The target is TsaE, a bacterial protein involved in making the tRNA modification threonylcarbamoyladenosine. The binder is a 72-residue miniprotein.

Target sequence: MEEAPAAAAPHDPTETRLTVTSPEQMRELGLRLAGLLRAGDLVMLTGELGAGKTTLTRGLGEGLGVRGAVTSPTFVIARVHPSLVDGPPLVHVDAYRLSGGLDDMEDLDLDVSLPDSVIVVEWGEGKVEELTDDRLEILIHRAVGDTTDEVRHVTLTGLGDRWAKADLDSLAG

Starting binder sequence: MSADARLRLRWVRSGSPRRPSFRDLAGQVYYLARVRSARKVRLRLDSGIELYVATYDVVRALDRGEWRIELA

Here is the predicted structure of the unmutated complex.
Amino acid sequence: MEEAPAAAAPHDPTETRLTVTSPEQMRELGLRLAGLLRAGDLVMLTGELGAGKTTLTRGLGEGLGVRGAVTSPTFVIARVHPSLVDGPPLVHVDAYRLSGGLDDMEDLDLDVSLPDSVIVVEWGEGKVEELTDDRLEILIHRAVGDTTDEVRHVTLTGLGDRWAKADLDSLAG
Amino acid sequence: MSADARLRLRWVRSGSPRRPSFRDLAGQVYYLARVRSARKVRLRLDSGIELYVATYDVVRALDRGEWRIELA
Repeated sequence: MEEAPAAAAPHDPTETRLTVTSPEQMRELGLRLAGLLRAGDLVMLTGELGAGKTTLTRGLGEGLGVRGAVTSPTFVIARVHPSLVDGPPLVHVDAYRLSGGLDDMEDLDLDVSLPDSVIVVEWGEGKVEELTDDRLEILIHRAVGDTTDEVRHVTLTGLGDRWAKADLDSLAG
Repeated sequence: MSADARLRLRWVRSGSPRRPSFRDLAGQVYYLARVRSARKVRLRLDSGIELYVATYDVVRALDRGEWRIELA
């Protein structure tokens, strides 16, 4: 048996960094991001309260063509938005109140829905990574010294083979 | 699944719950869907949108008259 295909192919995450200066630009980033997403994708959003996670997800929902307004899900833990355009549904999760791990993911049917859906998890860091090794992680934070309270720095990190060749730099436009 | 077996939840209070996220769904009817655990309730709207809510929060909303059970 000669050298097997590398199961541990080069694992350097793909990464891009963007600056958005308004909620409208954040929504537009979500719209562009939807063009890269497909069924089976897990997107994890991290950021302070009010950083723009739900605004980004609204743009994603628009770009995926799903039914219903995407709103901040404080009382609702997860919302499933069916597609209006014969594409994948959007599953939008607020994991803030979750402890994480497989039990919480199973309670929300995330394990069974992932293959057919785009799943977006707000506050997912440390809570949903066991779903899949292929993840898009998005960090949103305020610019240091921002006096207008609208500037955000967005870091997108693609993990796993799914994202290894994705052109995340195309999102800068 | 027969309509006789489905339970419906209606948001009927004019006042908001503690969390205003349900305001944009006021007046809508939710159908109970099958769930895999006792900790979360899966609700379905006629539009096909589904919600996952903590069982405790559903029970509290019912107890406070913020939601009402209706049999179809």

The site on the target comprises a strand from Ile77 to His81, adjoining loops that carry Arg67, Val70, Pro73, Phe75 and Val76, and an acidic stretch from Asp103 to Asp111. All structures and outcomes below are model predictions, and none has been tested in the laboratory. Each mutant is built on the running best and compared with it, beginning with the starting design.

## Mutant 1

Changing binder lysine 40 to glutamate and glycine 48 to alanine is predicted to impair binding. Lys40, on a strand, forms a salt bridge with target Asp107 and packs against Ile77 and Leu108. Glu40 retains the Ile77 contact but puts a negative charge beside Asp107. Position 48 only grazes the target in either form, so repulsion is the likelier cause, although the mutations are not separated.

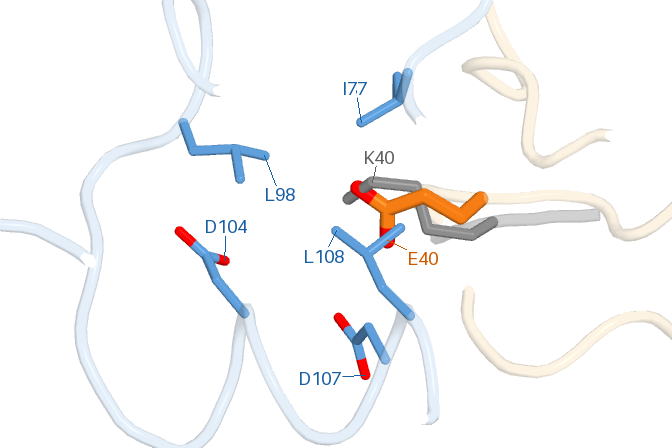
Lysine 40 to glutamate near target Ile77, Asp104 and Asp107, with the old side chain gray, the new one orange and target residues blue. Dashes in these pictures mark polar contacts in a single prediction; the text follows the consensus of the predictions, so the two can differ.

## Mutant 2

Binder serine 21 to asparagine has a neutral predicted effect. Ser21, in the first strand, hydrogen-bonds to the backbone of target Phe75, whereas Asn21 makes no lasting contact. That bond appears dispensable.

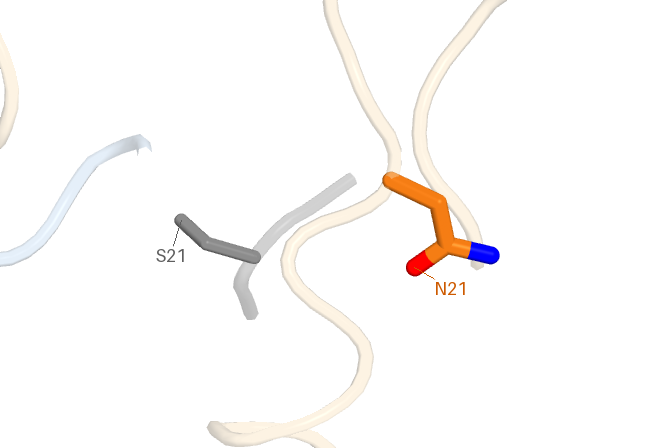
Serine 21 to asparagine, with the old binder overlaid on the new pose and no target residue near enough to draw.

## Mutant 3

The combination of binder arginine 19 to aspartate and tyrosine 52 to glutamate is strongly disfavored by the calculation. No reliable bound arrangement emerges. In the running best, loop residue Arg19 lies against target Phe75, while Tyr52 pairs its backbone with Ile77 and Ala78 and packs against Ala78, Leu108 and Asp109. Replacing this ring with a carboxylate beside the acidic stretch is a plausible cause, but Asp19 may contribute.

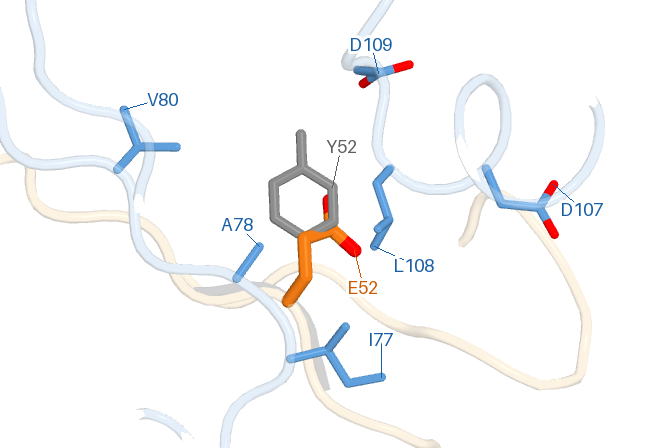
Tyrosine 52 to glutamate, with target Ala78, Asp107, Leu108 and Asp109.

## Mutant 4

Binder tyrosine 52 to phenylalanine leaves predicted binding about the same. The hydrogen bond to target Asp109 disappears with the hydroxyl, but the ring packing and backbone pairing persist. The hydroxyl therefore seems to add little.

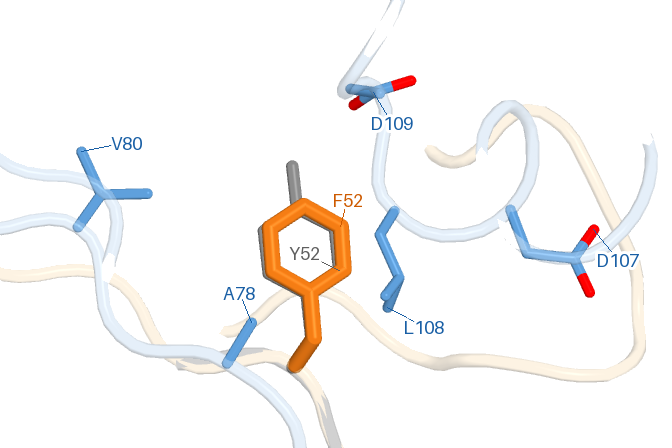
Tyrosine 52 to phenylalanine beside target Ala78, Leu108 and Asp109.

## Mutant 5

The calculation is indifferent to binder serine 47 to aspartate. This loop residue keeps its backbone hydrogen bond to target Arg67 and now also packs against it. Despite the opposite charges, no salt bridge appears.

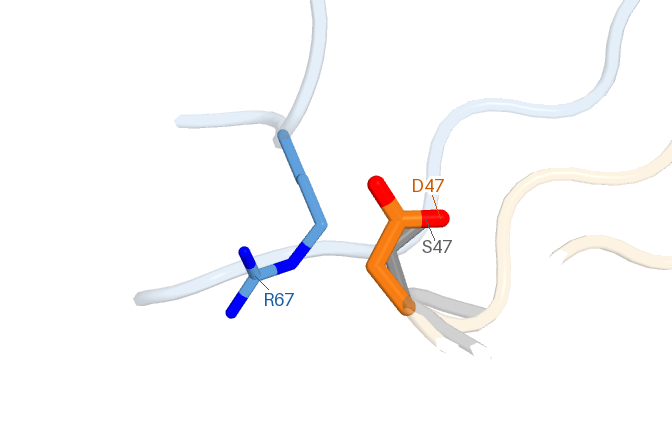
Serine 47 to aspartate next to target Arg67.

## Mutant 6

For binder arginine 36 to tyrosine with arginine 39 to histidine, the predicted effect is negative. These loop arginines form salt bridges with the target, Arg36 with Asp109 and Asp111, and Arg39 with Asp107. Tyr36 hydrogen-bonds to and packs against Asp109, while His39 disengages. Binder Lys40 gains a bridge to Asp104, but this apparently cannot offset the lost charge pairing.

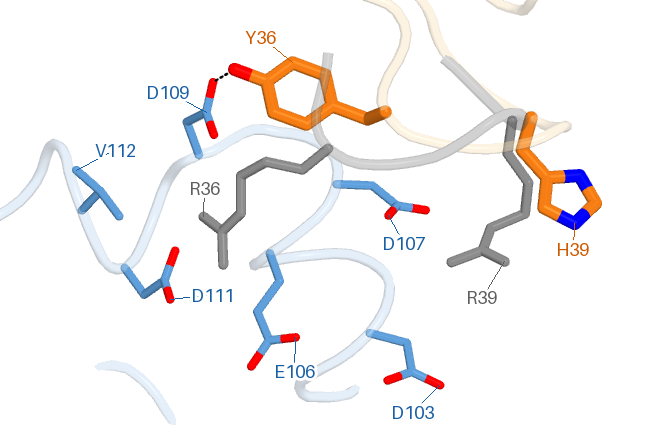
Arginine 36 to tyrosine and arginine 39 to histidine, facing target Glu106, Asp107, Asp109 and Asp111.

## Mutant 7

Binder valine 53 to isoleucine makes little difference to predicted binding. Val53, on the strand that pairs with the target, only brushes target Phe75, Val76 and Ile77. The larger isoleucine packs against Phe75 and Val76, a chemically suitable match that brings no clear gain.

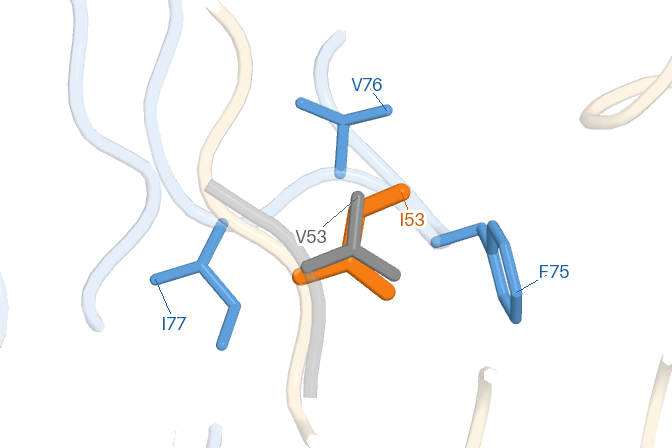
Valine 53 to isoleucine near target Phe75, Val76 and Ile77.

## Mutant 8

Together, binder phenylalanine 22 to histidine and lysine 40 to valine are neutral in the calculation. His22 gives up the packing of Phe22 against target Phe75 and Val76. Val40 touches Asp107 without a salt bridge, while binder Arg39 gains one to Asp104, perhaps compensating. Set against mutant 1, this suggests that position 40 tolerates losing its charge better than reversing it.

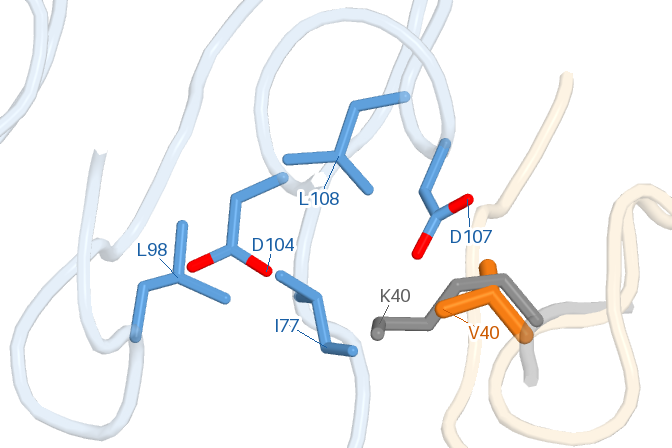
Lysine 40 to valine, with target Ile77, Asp104, Asp107 and Leu108.

## Mutant 9

Binder tyrosine 52 to threonine is predicted to impair binding. Thr52 preserves the backbone pairing and the contact with target Leu108, but no longer packs against Ala78 or Asp109. Nearby, binder Arg36 loses its bridge to Asp111. Since phenylalanine is tolerated here, the missing ring probably accounts for the decline.

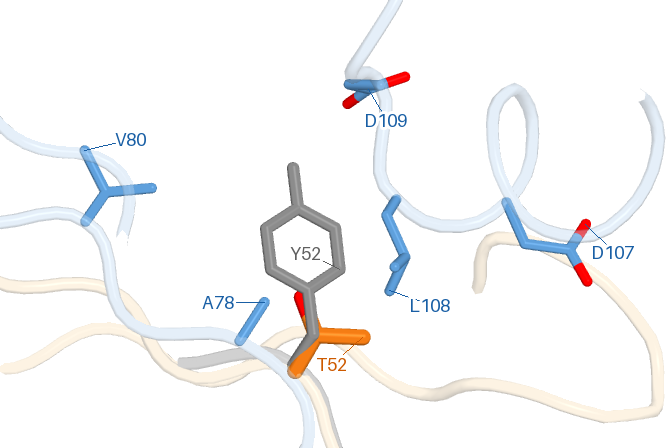
Tyrosine 52 to threonine beside target Ala78, Leu108 and Asp109.

## Mutant 10

Pairing binder serine 47 to aspartate with valine 53 to leucine gives no appreciable predicted change. Asp47 packs against target Arg67, this time without the backbone hydrogen bond. Leu53 reaches Phe75 and Val76 as isoleucine does, and the extra bulk again shows no benefit.

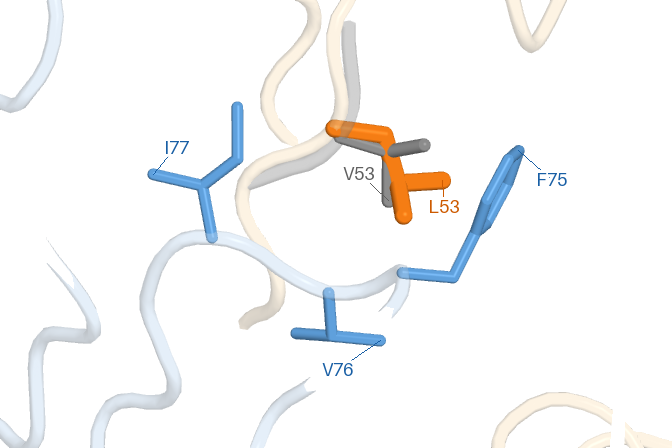
Valine 53 to leucine near target Phe75, Val76 and Ile77.

## Mutant 11

With binder arginine 36 to histidine and glycine 48 to valine, the predicted effect is strongly negative. The model cannot place the binder with confidence. Histidine, shorter and mostly uncharged, is unlikely to reproduce the bridges from Arg36 to target Asp109 and Asp111. Valine may also strain the backbone where Gly48 begins the pairing strand, so neither mutation can be singled out.

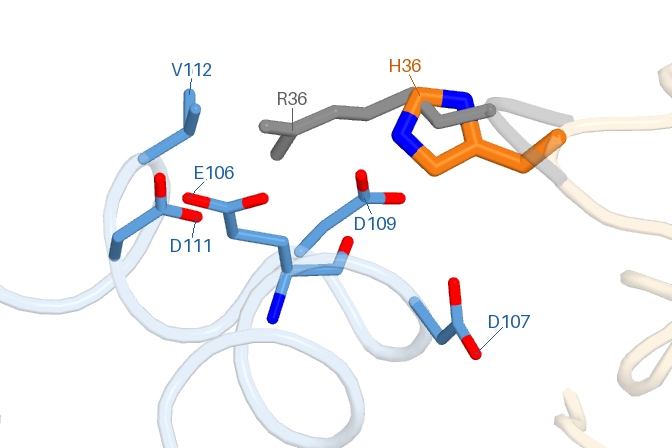
Arginine 36 to histidine, with target Glu106, Asp109 and Asp111.

## Mutant 12

The calculation disfavors binder arginine 19 to asparagine combined with arginine 36 to tyrosine. Asn19 trades packing against target Phe75, and an unfavorable proximity to Arg97, for a hydrogen bond to Thr74. Tyr36 loses the arginine's salt bridges and only skims Asp107. Every mutant lacking Arg36 so far fares worse, which implicates its charge, though each carries a second mutation.

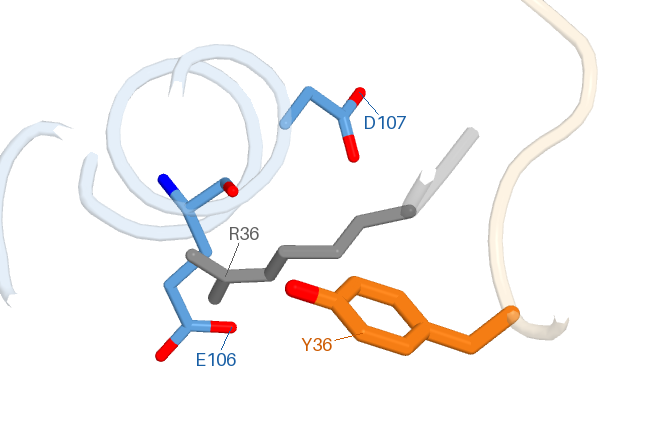
Arginine 36 to tyrosine near target Glu106 and Asp107, with the old binder overlaid on the new pose.

## Mutant 13

Binder serine 21 to valine is predicted to improve binding greatly, and this mutant becomes the running best. Val21 loses the hydrogen bond to target Phe75 and has no persistent target contact. Elsewhere, binder Tyr30 gains packing against Pro73, Ile49 shifts from Arg79 to Val70 and His81, and Phe22 leaves Phe75.

Asparagine loses the same bond without benefit, so the gain seems to depend on valine itself. Its branched, nonpolar side chain suits a strand and may stabilize the binder or adjust its seating, but the contacts do not establish this.

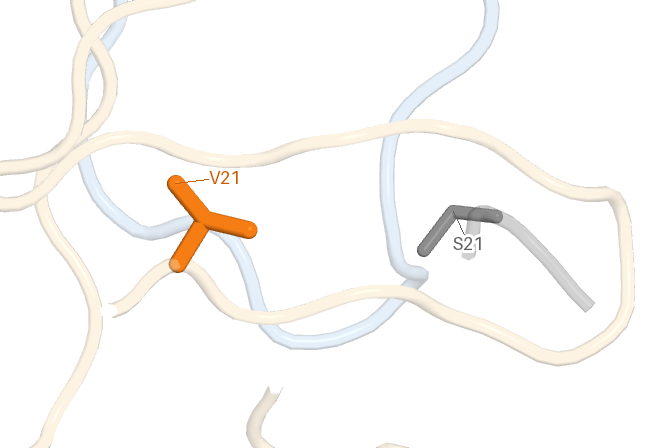
Serine 21 to valine, with the old binder overlaid on the new pose and no target residue within drawing range.

## Mutant 14

On the Val21 background, binder glutamate 50 to isoleucine with alanine 61 to threonine has a neutral predicted effect. Like glutamate, Ile50 pairs its backbone with target Val80 and packs against it. Helix position 61 remains at the fringe of Phe75. The mutations are not retained.

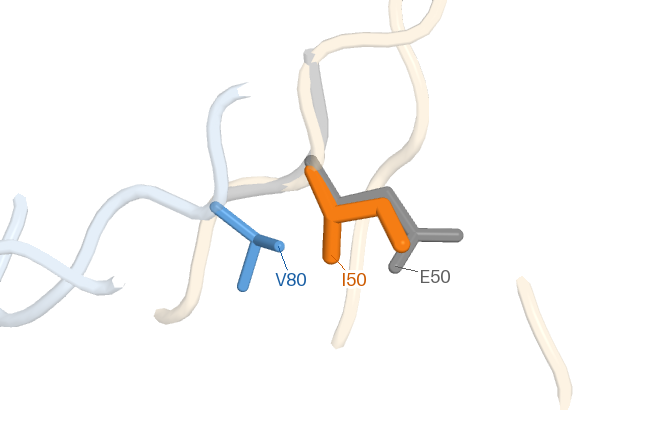
Glutamate 50 to isoleucine against target Val80.

## Mutant 15

For binder arginine 8 to phenylalanine with glutamate 50 to isoleucine, the predicted effect is positive, and both mutations enter the running best. Position 8, in the first helix, makes no sustained target contact before or after. Ile50 keeps the pairing and packing with target Val80, a suitable nonpolar partner. Binder Arg36 regains packing against Glu106, while Arg42 loses its bridge to Asp109.

These contacts do not explain the gain. Ile50 also occurs in the neutral mutant 14, hinting at an indirect role for Phe8, but neither mutation is tested alone.

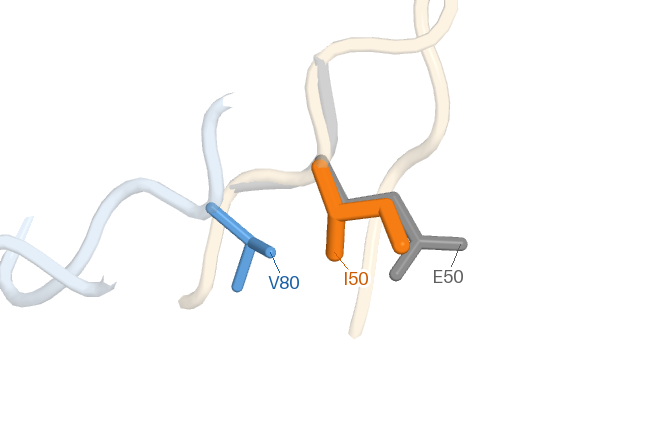
Glutamate 50 to isoleucine beside target Val80, in the mutant that also carries Phe8.

## Mutant 16

Binder serine 47 to asparagine plus tyrosine 56 to arginine is neither favored nor disfavored by the calculation. Asn47 keeps the backbone hydrogen bond to target Arg67 and adds packing. Helix residue Tyr56 has no stable target contact, whereas Arg56 approaches the like-charged Arg97. Binder Arg36 also loses its bridge to Asp111, without an evident net cost.

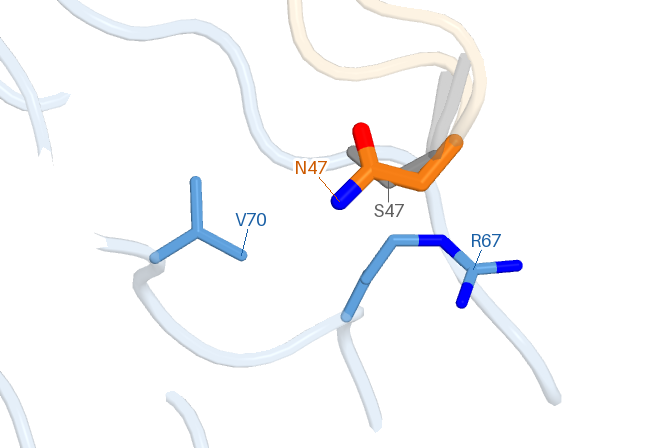
Serine 47 to asparagine near target Arg67 and Val70, in the mutant that also carries Arg56.

## Mutant 17

Alone, binder serine 47 to asparagine leaves predicted binding essentially unchanged. The backbone bond to target Arg67 again persists, with added packing. This loop position appears indifferent among the small polar residues tried, and Ser47 stays.

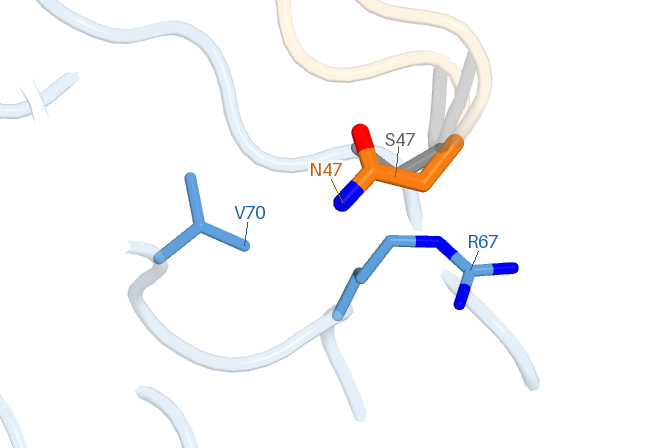
Serine 47 to asparagine alone, with target Arg67 and Val70.

## What the target asks of a binder

The overall best is mutant 15, which carries arginine 8 to phenylalanine, serine 21 to valine and glutamate 50 to isoleucine. It is strongly favored over the starting design by the calculation, and its interface is modelled with confidence.

Final binder sequence: MSADARLFLRWVRSGSPRRPVFRDLAGQVYYLARVRSARKVRLRLDSGIILYVATYDVVRALDRGEWRIELA

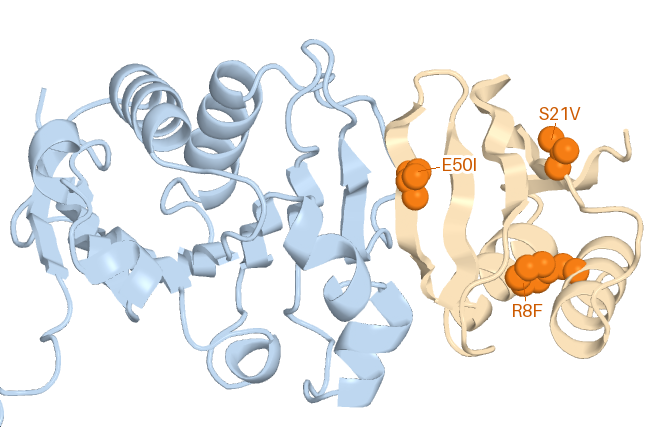
The final complex, with the target pale blue, the binder pale orange and the side chains that differ from the start as orange spheres.

The predictions favor a binder strand that pairs with the target's Ile77, Ala78 and Val80 through positions 50 and 52. Position 52 does best with an aromatic ring against Ala78, Leu108 and Asp109, its hydroxyl being optional. Binder Ile49, Ile50, Leu51 and Val53 supply nonpolar packing along this strand, and Tyr30 and Trp67 cover target Pro73.

Opposite the target's acidic stretch, the predictions favor positive side chains: binder Arg36 toward Asp109 and Asp111, and Arg39 and Lys40 toward Asp107. Outside the direct contacts, they favor valine at position 21, the largest single gain, and Phe8 in combination with Ile50.

The changes to avoid, by these predictions, are a small side chain at position 52 and, judging from paired mutations, loss of Arg36 or an acidic residue at position 40 or 52. Extra contact at positions 47 and 53 brings no predicted advantage.